# A nanobody against a Mut7-C ubiquitin domain

A phenylalanine on a β-strand, with other aromatic rings nearby, marks the binding site on our target, a ubiquitin Mut7-C domain-containing protein from Desulfovibrionales.

Target sequence: MRLNVKCFATLAEKSPPGGVWELPEGADVARLMDSLQLPAAEVKIIFINGVAVEPDAVLHDGDRVGLFPAVGGG

Starting nanobody: EVQLVESGGGLVQPGGSLTLSCAASGSISSINMMAWYRQAPGKKRELVAGITNGGSTLYMDSVKGRFTISRDNAKNSVYLQMNSLRAEDTAVYYCAATDLQSSFLEYWGQGTLVTVSS

Predicted structure:
């Protein structure tokens, strides 16, 4: 499946070039973060299609995923 | 397009308080998160606080417990209540709005200066 992914603020360097990332069908956000080399401790807020979710949320083809940083102690 | 108008900056003594406001207008139906960033002279812009449409918040460590971000959905506005201000909080504060639903664009305000000095 193909995803539209953007990482924000201090995570911006982890964003896929061109914004598109591929994962196997049935992958969750935790798998996505692992594939982008994003430690879970560095991500505070996850969006799928504008809805905040937990890392165990399952992804679907064409999903728009936004990742915002954990800011120390936050 | 989304327009952001910031206000509330100024000069304040250490230990003082300010409230920053950011009003959003335009094509705002797809905005999912609003945030405050700041940039001090010679430093990179850094995320200070953010709030989702659902009310979830995040804060940078150095402001946690002193700053509160809040949102008024009826006014399409976000506020940053800054208490116990310190000299290191001196910066230009920028409002940002993020479309995580359609475009993935970030929209930025013009910035408002906060100076903490005796």
């Amino acid at each position: 499946m193909r995803l539209n992914v953007k990482c924000f603020a201090t995570l911006a360097e982890k964003s896929p070039p061109g914004g598109v990332w591929e994962l196997p069908e049935g992958a969750d956000v935790a798998r996505l973060m692992d594939s982008l080399q994003l430690p879970a401790a560095e991500v505070k807020i996850i969006f799928i299609n504008g809805v905040a979710v937990e890392p165990d949320a399952v992804l679907h083809d064409g999903d728009r995923v936004g990742l915002f940083p954990a800011v120390g102690g936050g | 397009e989304v327009q952001l108008v910031e206000s509330g900056g100024g000069l304040v003594q250490p230990g003082g308080s300010l409230t920053l406001s950011c009003a959003a207008s335009g094509s705002i139906s797809s905005i999912n998160m609003m945030a405050w960033y700041r940039q001090a002279p010679g430093k990179k812009r850094e995320l200070v606080a953010g709030i989702t449409n659902g009310g979830s918040t995040l804060y940078m460590d150095s402001v946690k417990g002193r700053f509160t971000i809040s949102r008024d959905n009826a006014k399409n506005s976000v506020y940053l209540q800054m208490n116990s201000l310190r000299a290191e909080d001196t910066a230009v504060y920028y409002c940002a709005a993020t479309d995580l639903q359609s475009s993935f664009l970030e929209y930025w305000g013009q910035g408002t200066l906060v100076t903490v000095s005796s």

That residue is target F47, accompanied by target F8 and F68. Residues not labelled as the target's belong to the nanobody, and numbering is sequential along each chain. Every structure here is predicted, and every verdict on binding is computed from those structures rather than measured.

## M33V

M33, in CDR1, rests against target I45, F47 and F68. The mutation is predicted to be affinity-reducing. The variant cannot be placed reliably, perhaps because valine is too short to reach this hydrophobic patch.

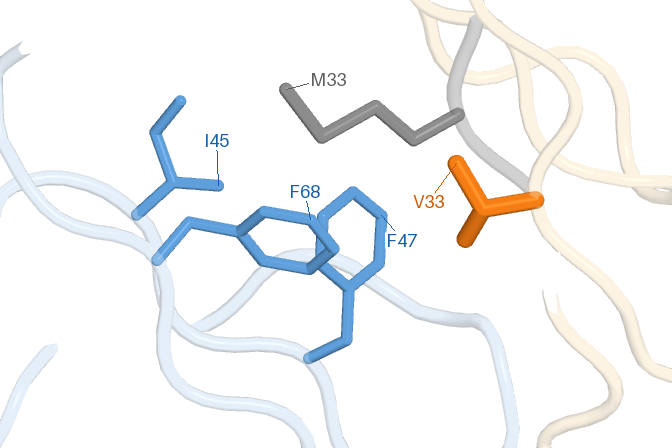
M33V beside target I45, F47 and F68, with the old side chain gray, the new orange and target residues blue. Dashes in these pictures mark polar contacts in a single prediction; a bond that most other predictions lack is treated as absent in the text.

## T52S/S103T/L105E

T52, in CDR2, touches target F47, while CDR3's S103 and L105 make no lasting contact. Relative to the best design so far, modelled complex formation seems unaffected, so the mutations are not kept. S52 still meets target F47, suggesting that threonine's methyl group is dispensable.

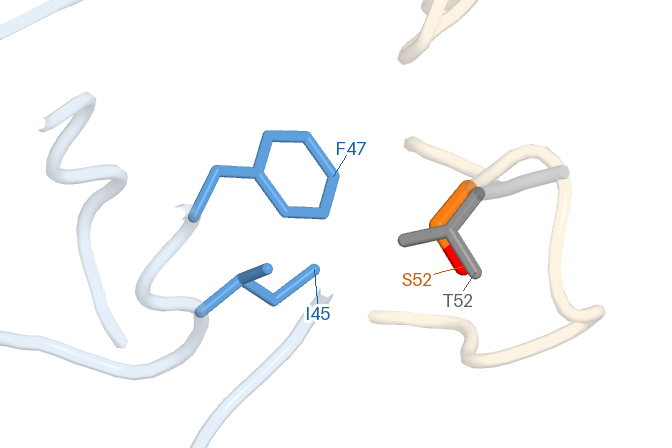
T52S near target I45 and F47.

## Y59F

Y59, in CDR2, has no steady partner. In silico, removing its hydroxyl should not alter affinity. F59 grazes target V71 and D61 gains a hydrogen bond to the target G73 backbone, apparently to little effect. Tyrosine stays.

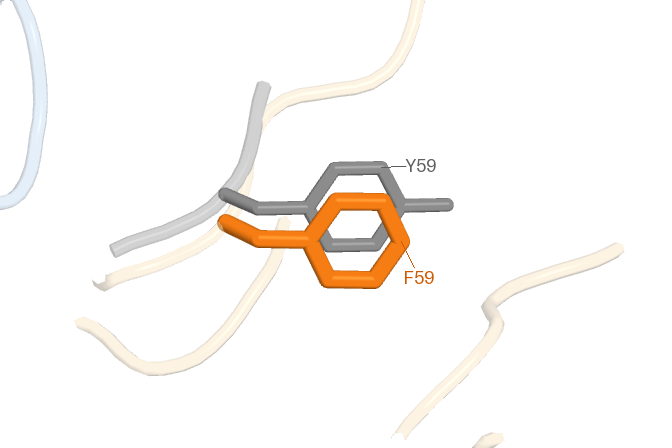
Y59F, with no target residue close enough to draw.

## M33D

This variant puts a charge where methionine meets target I45, F47 and F68. The prediction classes it as affinity-reducing. No dependable pose emerges; like valine, aspartate lacks reach, and burying its carboxylate is probably costly.

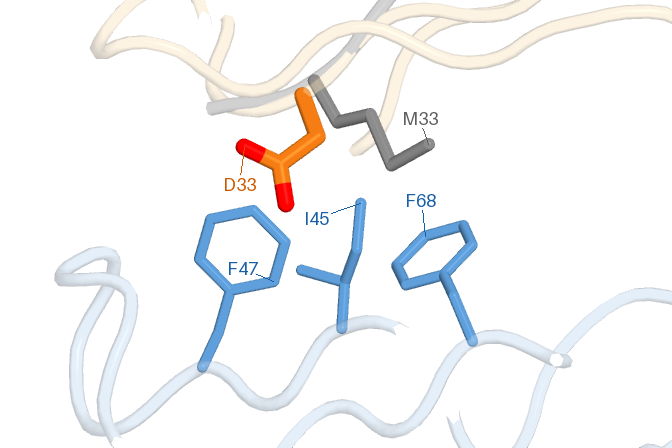
M33D laid onto the earlier pose, by target I45, F47 and F68.

## L58F/F104R

L58, in CDR2, contacts target K44 and I45. F104, in CDR3, covers target N4, V5, K6, R64 and V65, with a backbone hydrogen bond to that lysine. Against the best design so far, the pair seems to disfavor modelled complex formation. Placement becomes uncertain. Target K6 and R64 may repel arginine, though L58F could also contribute.

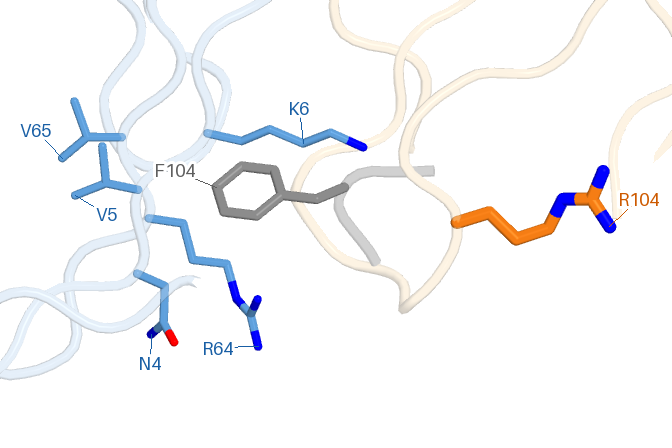
F104R laid onto the earlier pose, near target K6 and R64.

## T57S

T57, in CDR2, makes no consistent target contact. In silico, serine should lower affinity. The complex is no longer modelled with confidence, and the contacts do not explain why.

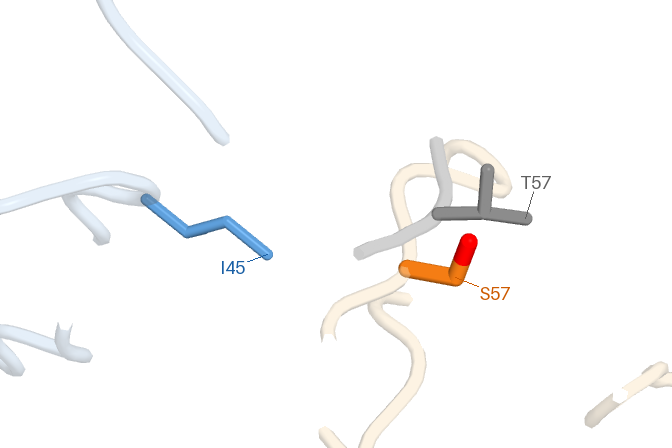
T57S near target I45.

## Q101T

Q101, in CDR3, hydrogen-bonds through its backbone to target R64. The mutation is predicted to be affinity-neutral and is not retained. Threonine keeps the bond, presumably because it needs only main-chain atoms.

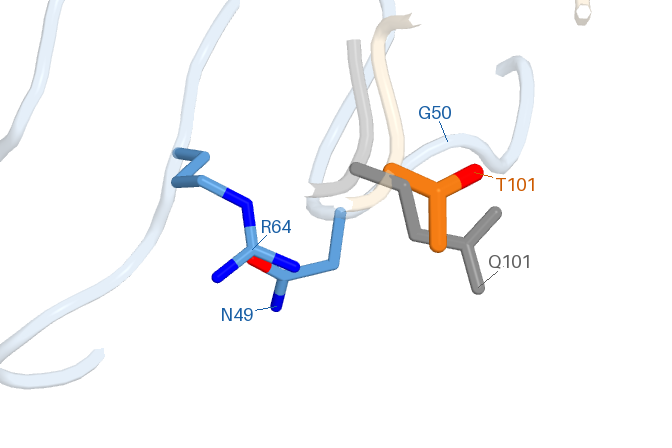
Q101T near target N49, G50 and R64.

## L100V/E106R

In CDR3, L100 nestles among target F8, F47 and F68 and shares a backbone hydrogen bond with target G50; E106 leans on target F8. Compared with the best design so far, the variant seems to disfavor the predicted complex. It finds no reliable placement. Valine may underfill the aromatic patch, or the charge reversal may be unwelcome.

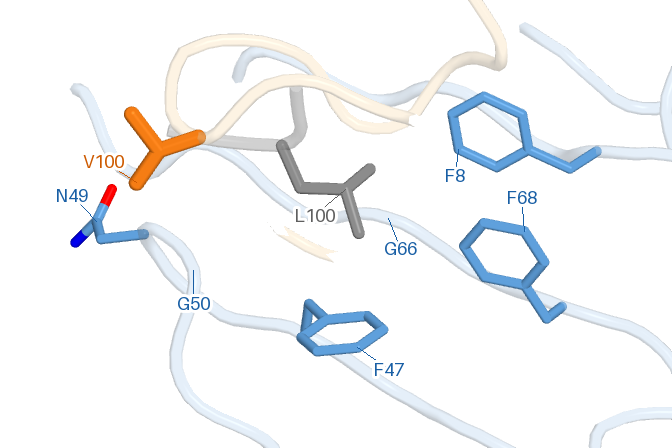
L100V laid onto the earlier pose, among target F8, F47 and F68.

## N32S/T98I/S102T

N32, in CDR1, touches target F47 and G50, hydrogen-bonding to the glycine's backbone. In CDR3, T98 meets target F8 and F68, and the S102 backbone bonds to target R64. In silico, these mutations should raise affinity, and the variant becomes the best design so far.

S32 loses its hydrogen bond, while I98 and T102 keep their partners. Q101 now contacts target N49, and E106 forms a salt bridge with target K6. Isoleucine plausibly suits aromatic rings better than polar threonine, but its contribution is not isolated.

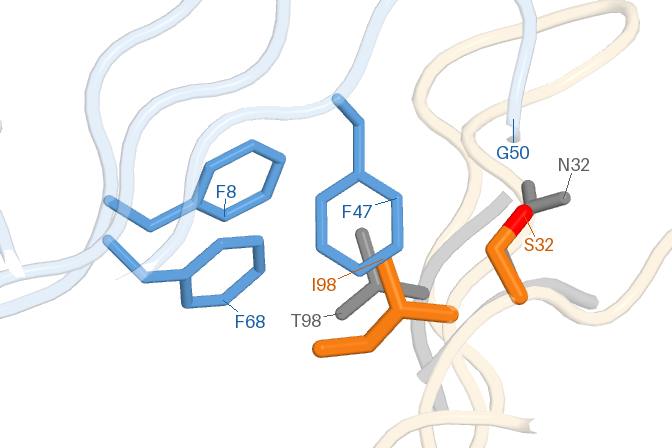
N32S and T98I with target F8, F47, G50 and F68.

## F104D/E106M

F104 lies across its strand patch, now including target F8, while E106 pairs with target K6 and touches the same ring. The computed verdict is affinity-reducing. D104 only skims target K6 and R64, and M106 target K6 and F8. Losing the ring and salt bridge probably outweighs a new contact between nanobody K64 and target G72.

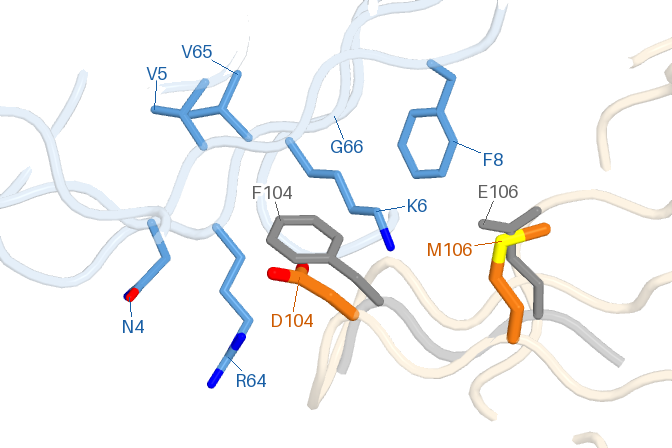
F104D and E106M near target K6, F8 and R64.

## L100E

Glutamate replaces the leucine seated among target F8, F47 and F68. Relative to the best design so far, this seems to strongly disfavor modelled complex formation. No credible pose remains, probably because these rings cannot compensate for stripping water from a carboxylate.

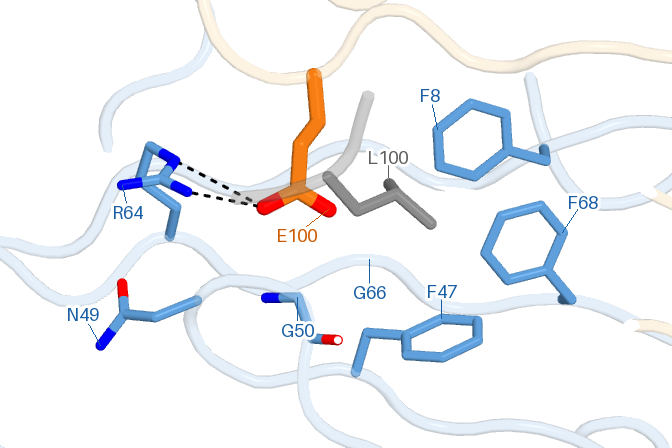
L100E among target F8, F47 and F68.

## L58Y/Y59A/F104N

L58 rests on target I45, Y59 brushes target V71, and F104 covers the strands around target K6 and R64. In silico, the combination should lower affinity. The docking is unsettled. Losing the F104 ring is a plausible cause, inseparable here from the CDR2 changes.

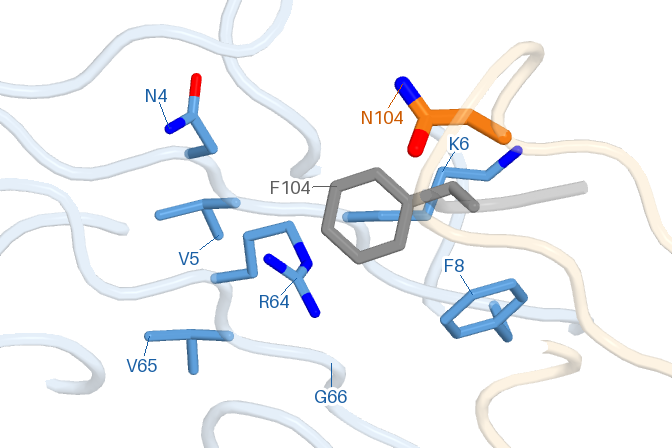
F104N near target K6, F8 and R64.

## S32N/L105E

S32 touches target F47 and G50; L105 has no regular partner. The pair is predicted to be affinity-enhancing and is carried forward. N32 regains its hydrogen bond to the target G50 backbone, while E105 remains unengaged. That bond is the likelier cause, since L105E also appears in an earlier neutral variant.

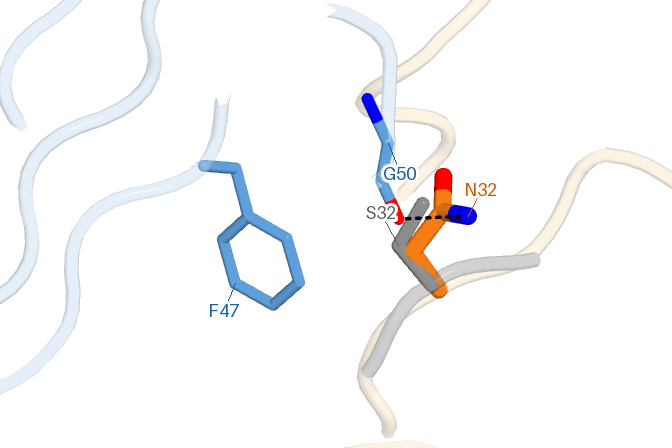
S32N beside target F47 and G50.

## L100I/F104E

L100 occupies the aromatic patch, and F104 spans target N4, V5, K6, R64 and V65. Against the best design so far, these mutations seem to disfavor the predicted complex sharply. No trustworthy arrangement appears. Branching near the backbone may make isoleucine fit poorly, and glutamate lacks phenylalanine's flat face.

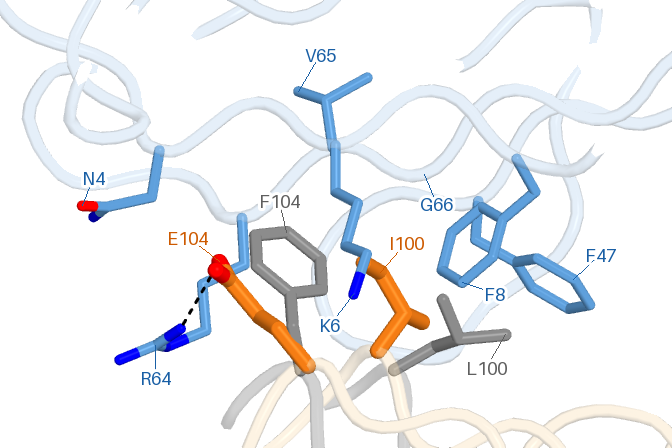
L100I and F104E with target K6, F8, F47 and R64.

## I98M/S103W/E106M

I98 contacts target F8 and F68, S103 grazes target R64, and E106 bridges to target K6 beside target F8. In silico, affinity should fall greatly. The pose is uncertain; tryptophan's bulk, altered packing at 98 and the lost charge could each contribute.

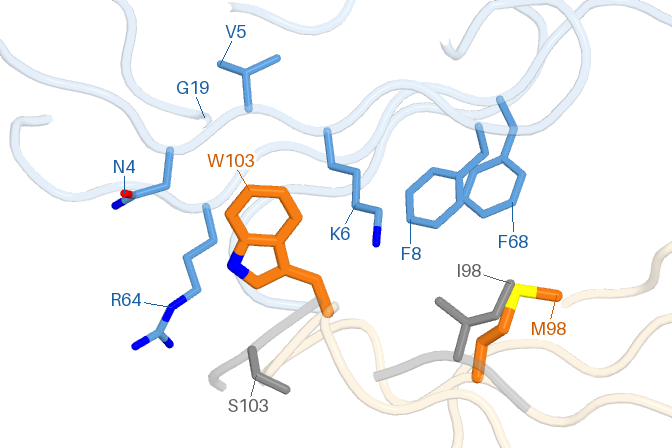
S103W and I98M near target K6, F8, R64 and F68.

## S56R

S56, in CDR2, only just reaches target I45. The mutation is predicted to be affinity-enhancing and is kept. R56 lies against target I45 and forms a salt bridge with target E54. Arginine probably serves twice, packing with its aliphatic stem and pairing with its charged tip.

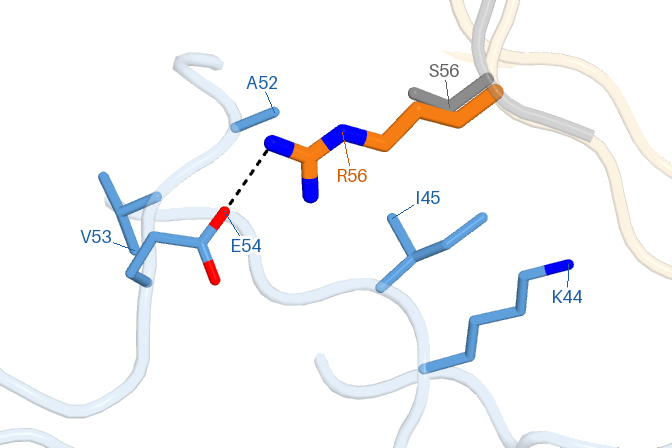
S56R with target I45 and E54.

## N32S/I98T/L100V

N32 and L100 both touch target F47 and hydrogen-bond to target G50, while I98 and L100 share target F8 and F68. Relative to the best design so far, modelled complex formation seems strongly disfavored.

T98 keeps its partners, but both hydrogen bonds disappear, V100 misses target F68, and the E106 salt bridge breaks. New contacts from M33 to target I45 and L58 to target K44 apparently cannot offset a looser core.

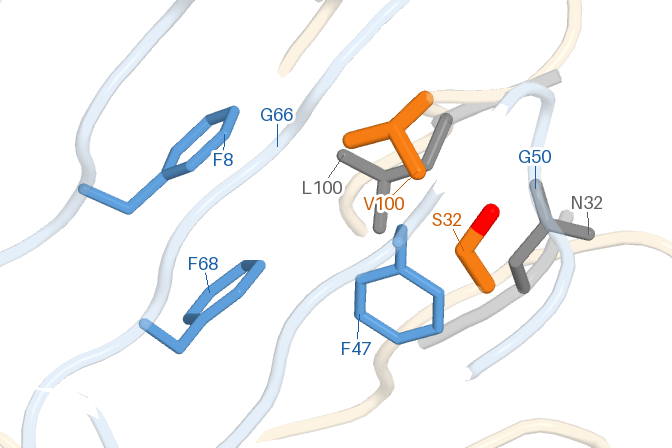
L100V and N32S with target F8, F47, G50 and F68.

## N32S/L100V/F104L

N32 and L100 hold target F47 and G50, and F104 reaches across to target R64 and V65. In silico, this variant should lower affinity substantially.

S32 loses target G50, and V100 keeps its backbone bond but loses target F68. L104 retains only target N4, V5 and K6. Q101 leaves target N49 and takes over T102's backbone bond to target R64. Together, the smaller side chains probably cover too little surface.

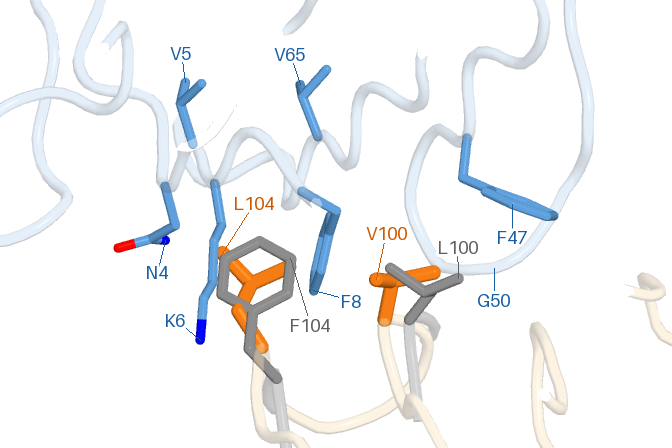
F104L and L100V with target N4, V5, K6, F8 and F47.

## What the target wants

The best design overall carries S56R/T98I/S102T/L105E. It is predicted to bind far better than the start, with moderate confidence in the modelled interface.

Final sequence: EVQLVESGGGLVQPGGSLTLSCAASGSISSINMMAWYRQAPGKKRELVAGITNGGRTLYMDSVKGRFTISRDNAKNSVYLQMNSLRAEDTAVYYCAAIDLQTSFEEYWGQGTLVTVSS

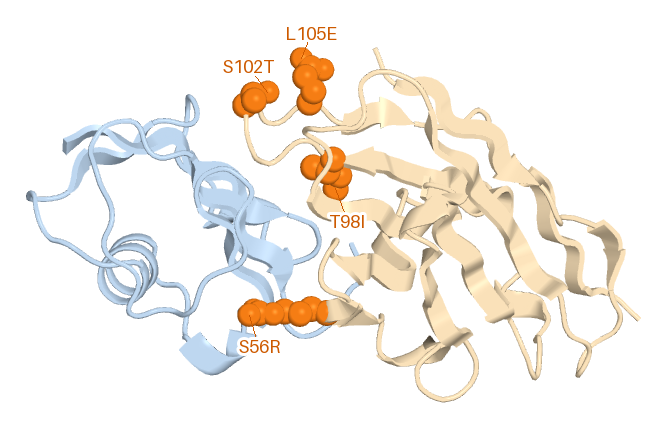
The final complex, target pale blue and nanobody pale orange, with side chains that differ from the start as orange spheres.

The predictions favor hydrophobic side chains that reach well into target F8, F47 and F68: methionine at 33, leucine at 100 and probably isoleucine at 98. Phenylalanine appears to suit the neighboring strands at 104, although every replacement there comes with other mutations.

Around this core, they favor arginine at 56 for target E54 and, less certainly, asparagine at 32 for the target G50 backbone and glutamate at 106 for target K6. Positions 52 and 101 appear tolerant of small polar residues. The predictions argue against acidic residues in the aromatic patch, shorter or β-branched side chains at 33 and 100, losing the ring at 104, and serine at 57.